# A nanobody against a cyanobacterial metal-binding protein

Our starting design was a nanobody that sat across helices and an adjoining loop of its target, a metal-binding protein from Cyanophyceae. All the structures and binding outcomes here were computed, and none was measured.

The starting nanobody: QVQLQESGGGLVQAGGSLRLSCAASGNIEDLNLMGWYRQAPGKEREFVAAILSTGSANYADSVKGRFTISRDNAKNTVYLQMNSLKPEDTAVYYCASLLEDYWGQGTQVTVSS

The target, possibly one domain of the full protein: MSKHILFICKSCNAKSEQEHTSDPSDGTKLLNQLQILHQTWPHQADLEIREVGCLWTCSSPCAVAFSAPDKATYLFTQVPATESAKALLKFGEHYLASNDGTIPWKHFPEALQSASIAKIPSV

Here is the predicted structure of the unmutated complex.
């Protein structure tokens, strides 16, 4: 199976830049939950989770992107930091199963339907 | 609102074969990845095999080459063909949709030596 990647911005945070806290950023919270679920997910080897420092959407946390060769790329922003990790893997199952990355709206989990979405055609 | 119903378990001698079936019904439109898990007495439930709607499948190392997962999308049924069974394969086998947390009631497989 071609390399499928879920990019996640680790540093994205809904809290203001002025708030210095020991709490993990929103991006780190989402990443941690996603890694836990991914660890026992049967297709973990088919979808790599890749941390990135910035997707240039930090004003709209959380930001993630699904990409693979010859498939459309999906950028999601405003993804809730909590309770979205399962939705991301559910979308990932449909993304793995799609030939060209096209996924019918009815298969978007609710947490991702409330996000801001960009679909970039494959090249 | 999803029901998963396993069948095909039973008693078999080591080296034998069994075929498990899992019929899915209810609001199943969003289900894609389906799988088999098993739990032996006194052990944690463990992954056996899973299959995407496309037929792409993955297996636990302990069953590779002996078990084959398949599905009939028209019947909404997933199968587990188990060959070369060993006493270590003795367990209750569960059909599941992991991320949606749907589980069947389980079917007992017992492999005698």

Let's walk around the interface. In the binder's CDR1, D30 hydrogen-bonded to target H94 and H107, N32 lay against target E93 and H94, and L33 covered target W41, P42, H43 and E93. Binder F47, in the framework, and A50, in CDR2, both met target P42. Further along CDR2, L52 rested on target H43, E93 and L96, T54 touched target A97, and N58 hydrogen-bonded to target H43 and D46. From CDR3, L99 nestled among target W41, K86, L89, K90 and E93, while E100 formed a salt bridge with target K90.

## Trial 1: L98->I

We begin in the binder's CDR3 with L98->I, which reduced predicted binding. The leucine had only grazed target T40 and P42, and isoleucine grazed P42 alone. Binder N32 even gained a hydrogen bond to the backbone of target E93, so the contacts did not explain the loss. Leucine stayed.

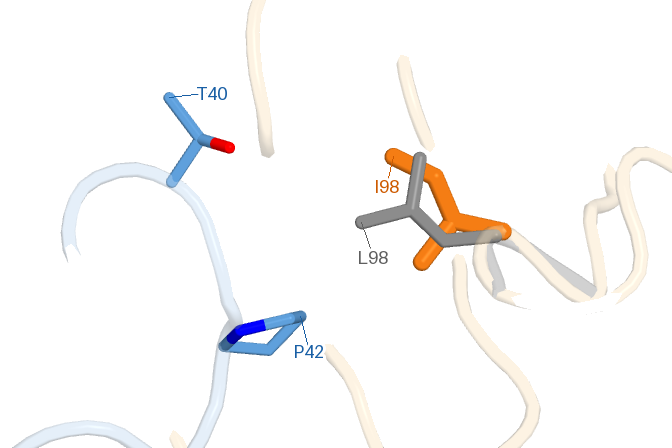
L98->I near target T40 and P42, with the old side chain gray, the new one orange and target residues blue. Dashes in these pictures mark polar contacts in a single prediction; only those that persist from model to model count as bonds in the text.

## Trial 2: L99->F

Next door, L99->F made predicted affinity fall sharply. Leucine had fitted between target W41 and the helix bearing K86, L89, K90 and E93. With phenylalanine, the binder could not be placed reliably. Both side chains are hydrophobic, so the likely trouble was the ring's size and rigidity. The starting design stood.

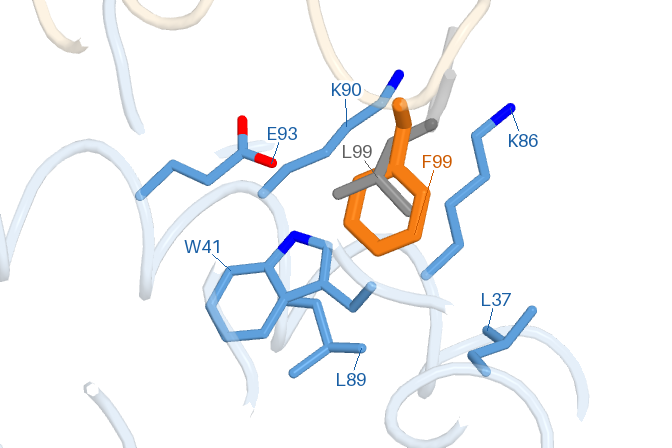
L99->F among target L37, W41, K86, L89, K90 and E93.

## Trial 3: L33->F

The same swap in CDR1, L33->F, came out far behind in the prediction and was dropped. Leucine had lain against target W41, P42, H43 and E93, whereas the variant had no dependable binding arrangement. Perhaps there was too little room for a ring between the target's loop and helix.

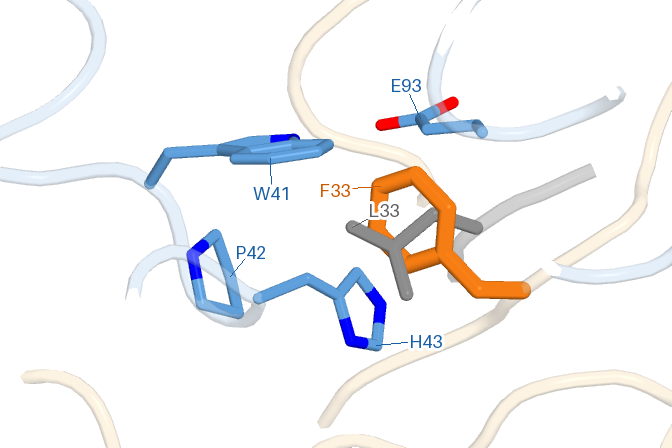
L33->F beside target W41, P42, H43 and E93.

## Trial 4: N32->P

With N32->P, also in CDR1, predicted binding improved. Proline kept asparagine's packing against target E93 and H94 but gave up its hydrogen bond to H94. Binder D30 lost its backbone hydrogen bond to target H94 and gained a salt bridge with target K106, and binder L52 lost contact with target E93.

Why might that trade pay? Proline restricts the backbone, and it may have held the loop in a shape that suited the new charge pair. This became the best design so far.

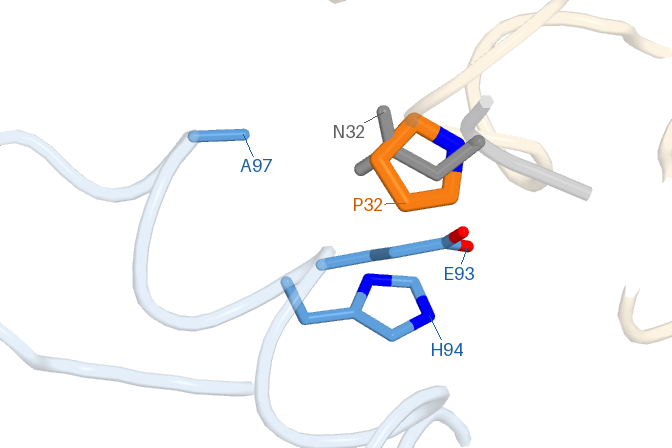
N32->P beside target E93, H94 and A97.

## Trial 5: L33->I and T54->A

Pairing L33->I in CDR1 with T54->A in CDR2 was predicted to be very harmful, and neither was kept. Binder L33 had covered target W41, P42, H43 and E93, and binder T54 had met target A97. Afterward, no trustworthy complex emerged. Isoleucine branches closer to the backbone and alanine sheds a hydroxyl and some bulk, but we cannot say which mattered.

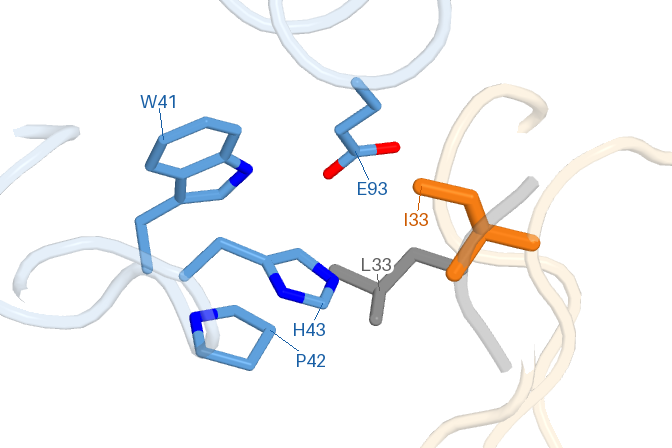
L33->I with target W41, P42, H43 and E93.

## Trial 6: L99->V

Back in CDR3, L99->V came out behind the best design so far in the prediction. Valine still touched target K86, L89, K90 and E93 but no longer reached W41. Put this beside the phenylalanine result, and leucine, which stayed, looked about the right size for the site.

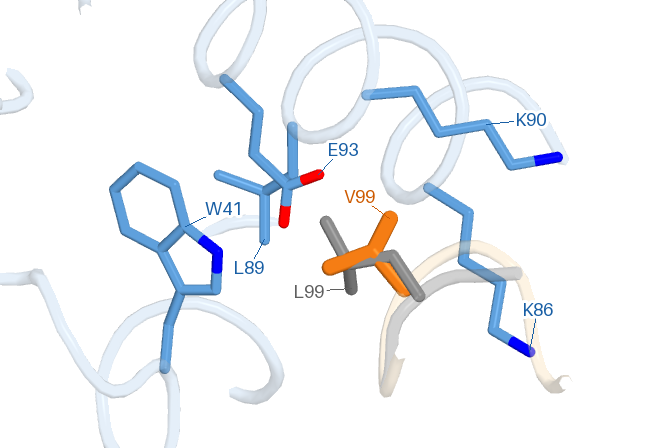
L99->V among target W41, K86, L89, K90 and E93.

## Trial 7: A50->L and S53->H

Predicted affinity fell steeply when CDR2 received A50->L and S53->H. The alanine had sat against target P42, and the serine had just brushed target A97. The variant could not be positioned with confidence and was discarded. Leucine may have crowded target P42, though the histidine could also have contributed.

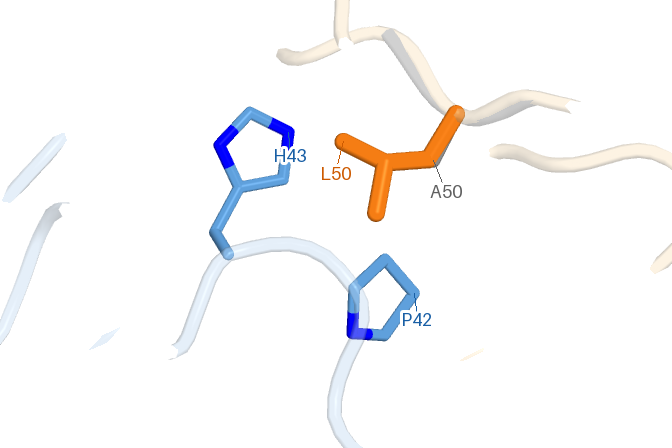
A50->L laid onto the earlier design's pose, near target P42 and H43.

## Trial 8: A50->L and L99->P

Here A50->L came with L99->P, and predicted binding was greatly reduced. No convincing arrangement replaced the alanine's contact with target P42 or the leucine's with target W41 and the neighboring helix. Proline has less reach than leucine and could have distorted CDR3, while crowding in CDR2 was again possible. Neither mutation was tested alone, and neither went forward.

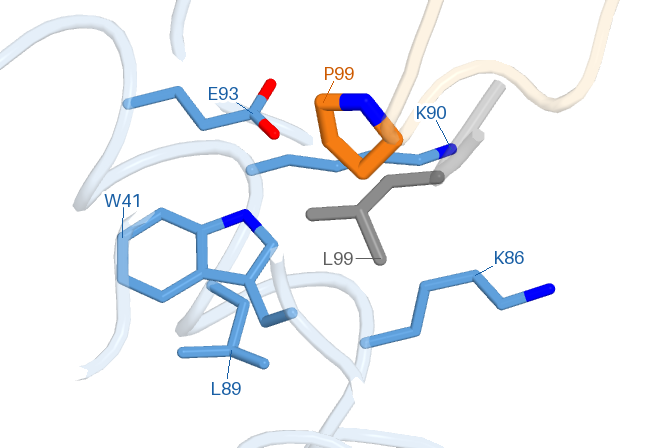
L99->P laid onto the earlier design's pose, among target W41, K86, L89, K90 and E93.

## Trial 9: L33->N

Now take L33->N in CDR1: predicted affinity rose. Leucine had packed against target W41, P42, H43 and E93. Asparagine let go of W41 and P42, but stayed against H43 and E93 and hydrogen-bonded to both. Binder L99 also lost touch with target W41, so that contact was apparently not indispensable.

Notice that asparagine branches at the same point as leucine but ends in an amide. It plausibly fitted a similar space while giving the target's polar side chains a partner. It joined P32 in the best design so far.

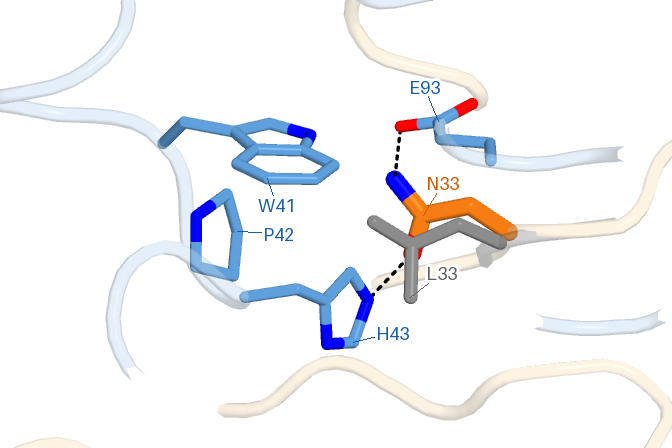
L33->N beside target W41, P42, H43 and E93.

## Trial 10: P32->V and L98->I

Together, P32->V in CDR1 and L98->I in CDR3 left predicted binding essentially unchanged. Valine took over proline's contacts with target E93 and H94, and isoleucine skimmed target P42 as leucine had. Binder D30 lost its salt bridge with target K106, which cautions us against leaning on that bridge to explain proline's earlier gain. The pair was not adopted.

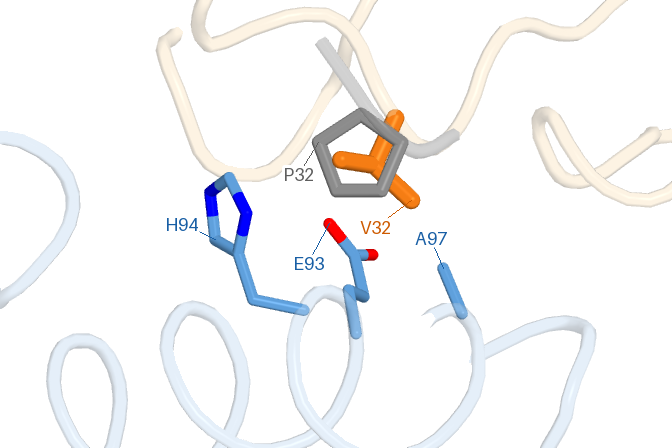
P32->V next to target E93, H94 and A97.

## Trial 11: L52->R

In CDR2, L52->R was predicted to be severely harmful. Leucine had rested on target H43 and L96, and with arginine the binder's placement became uncertain. A long, charged side chain was probably hard to accommodate on that partly hydrophobic patch. Leucine remained.

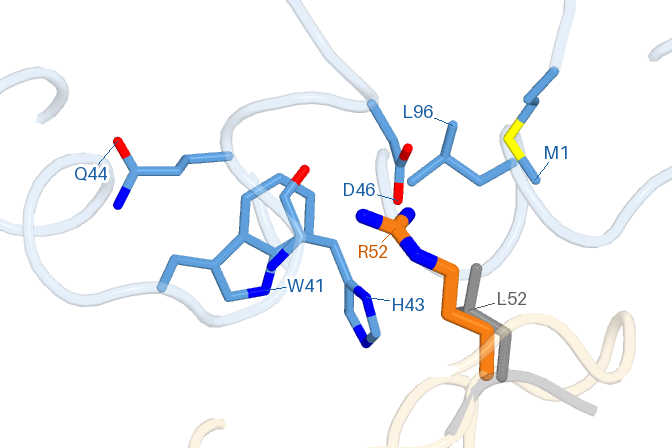
L52->R laid onto the earlier design's pose, with target M1, W41, H43, Q44, D46 and L96.

## Trial 12: D30->N and P32->G

The CDR1 pair D30->N and P32->G finished far behind in the prediction and was set aside. The aspartate had salt-bridged to target K106 and hydrogen-bonded to H107, while the proline had lain on target E93 and H94. The variant gave no reliable contacts to compare. Removing the charge, loosening the loop with glycine, or both could have been responsible.

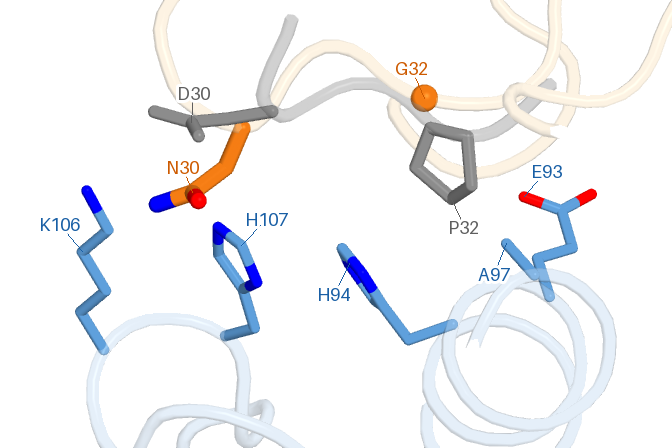
D30->N and P32->G laid onto the earlier design's pose, near target E93, H94, A97, K106 and H107.

## Trial 13: T54->S and S56->N

The CDR2 pair T54->S and S56->N came out ahead in the prediction. Serine preserved threonine's contact with target A97. Binder S56 had only skirted target M1, H43 and D46, whereas the longer asparagine settled against M1. Elsewhere, binder L52 regained target E93 and binder L98 closed onto target P42, although binder N58 lost a hydrogen bond to that proline's backbone.

A snugger fit may explain the gain, but neither mutation can claim it alone. Both entered the best design so far.

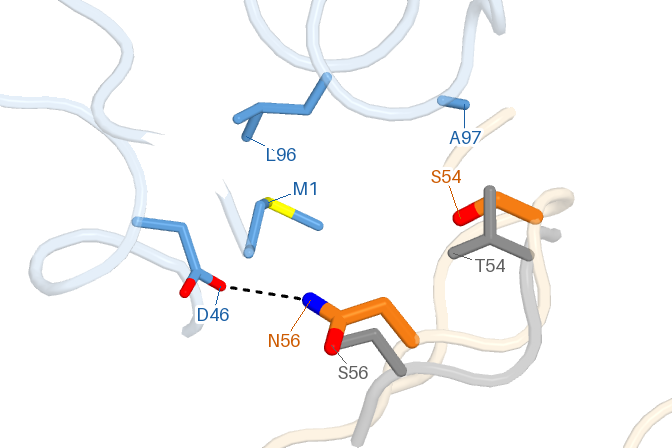
S56->N and T54->S with target M1, D46, L96 and A97.

## Trial 14: P32->N and N33->L

Restoring the original CDR1 with P32->N and N33->L left predicted affinity about level. Binder N32 and D30 recovered their hydrogen bonds to target H94. Leucine regained target W41 and P42 and made a backbone hydrogen bond to E93, while binder N58 added contacts with target P42 and H43. Against that, the N33 side-chain hydrogen bonds went, binder D30 lost its bond to target H107, and binder L99 left target E93.

These trades may have balanced, though the contacts did not explain why undoing earlier gains cost so little. Binder P32 and N33 stayed.

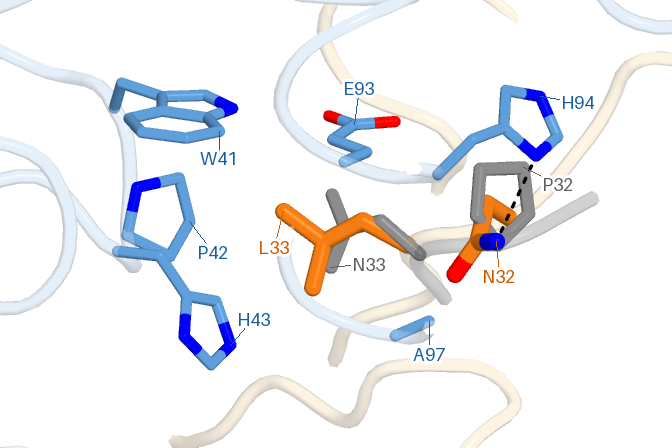
N33->L and P32->N beside target W41, P42, H43, E93, H94 and A97.

## Trial 15: I51->V

Trimming CDR2 with I51->V was predicted to be harmless, though no help. Either side chain made only glancing contact with target H43, which may be why size mattered little. Binder N33 lost its packing against that histidine at no evident cost. Isoleucine was retained.

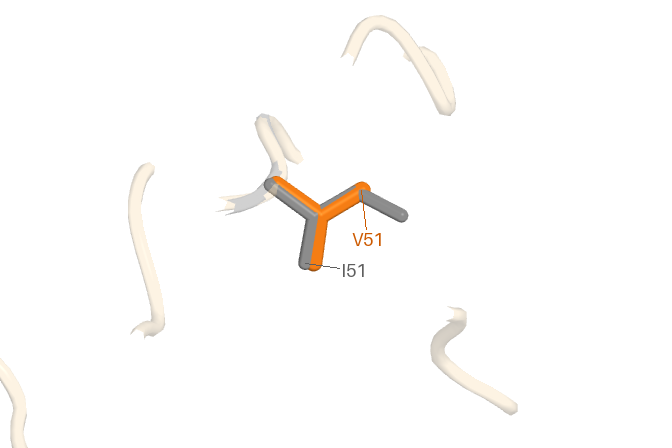
I51->V, with no target residue close enough to be drawn.

## Trial 16: S53->T

Predicted binding hardly moved with S53->T in CDR2. Threonine, like serine, only brushed target A97, so its extra methyl group seemed to find little to do. Binder N33 again eased away from target H43, and the mutation was not kept.

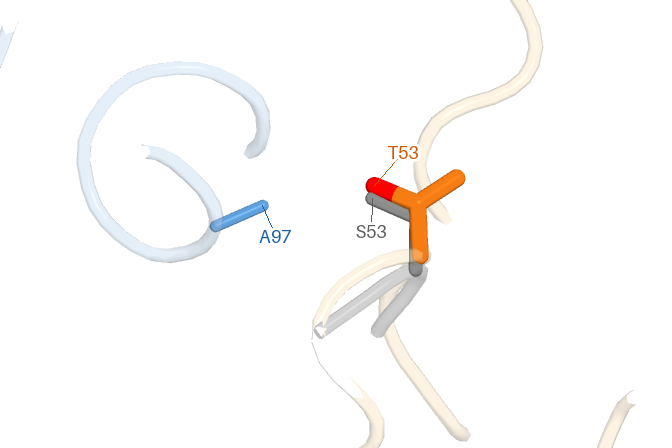
S53->T near target A97.

## Trial 17: S53->L

At the same position, S53->L came out roughly even with the best design so far in the prediction. Even this larger, hydrophobic side chain scarcely reached target A97, suggesting a position at the rim of the interface. Serine stayed.

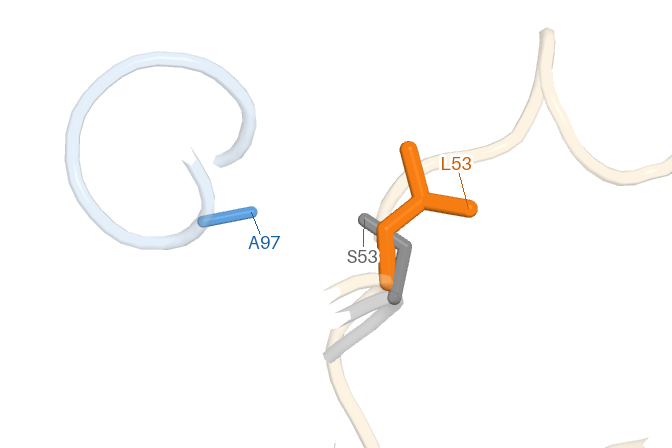
S53->L near target A97.

## What this target wants from a binder

The best design overall came from trial 13 and carried N32->P, L33->N, T54->S and S56->N. Its predicted binding was greatly improved over the start, and its interface was modelled with confidence.

The final sequence: QVQLQESGGGLVQAGGSLRLSCAASGNIEDLPNMGWYRQAPGKEREFVAAILSSGNANYADSVKGRFTISRDNAKNTVYLQMNSLKPEDTAVYYCASLLEDYWGQGTQVTVSS

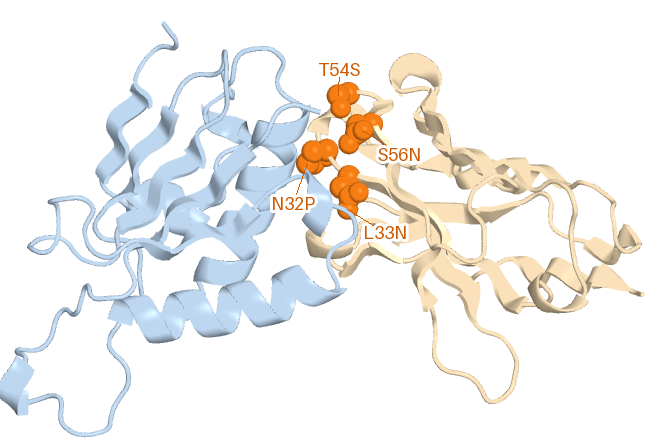
The whole final complex, with the target pale blue, the binder pale orange and side chains that differ from the start as orange spheres.

So what should you take away? The predictions favored leucine at binder position 99, between target W41 and the helix, and at binder position 52, against target H43, E93 and L96. Binder F47, A50 and L98 gathered around target P42. Polar contacts ran from binder D30 to target K106 and H107, and from binder N58 to target H43 and D46, although neither binder residue was tested alone.

In CDR1, the predictions favored proline at 32 and hydrogen-bonding asparagine at 33, facing target H43, E93 and H94. The original pair did about as well, however, once CDR2 carried the favored combination of S54 and N56. Binder positions 51 and 53 tolerated the single mutations tried but offered no gain.

Finally, the predictions argued against phenylalanine at binder position 33 or 99, valine at 99, arginine at 52 and, less consistently, isoleucine at 98. Leucine at 50 and glycine at 32 were suspect only in combination. What they favored overall was modestly sized side chains that fitted closely, with polar partners where the target offered them.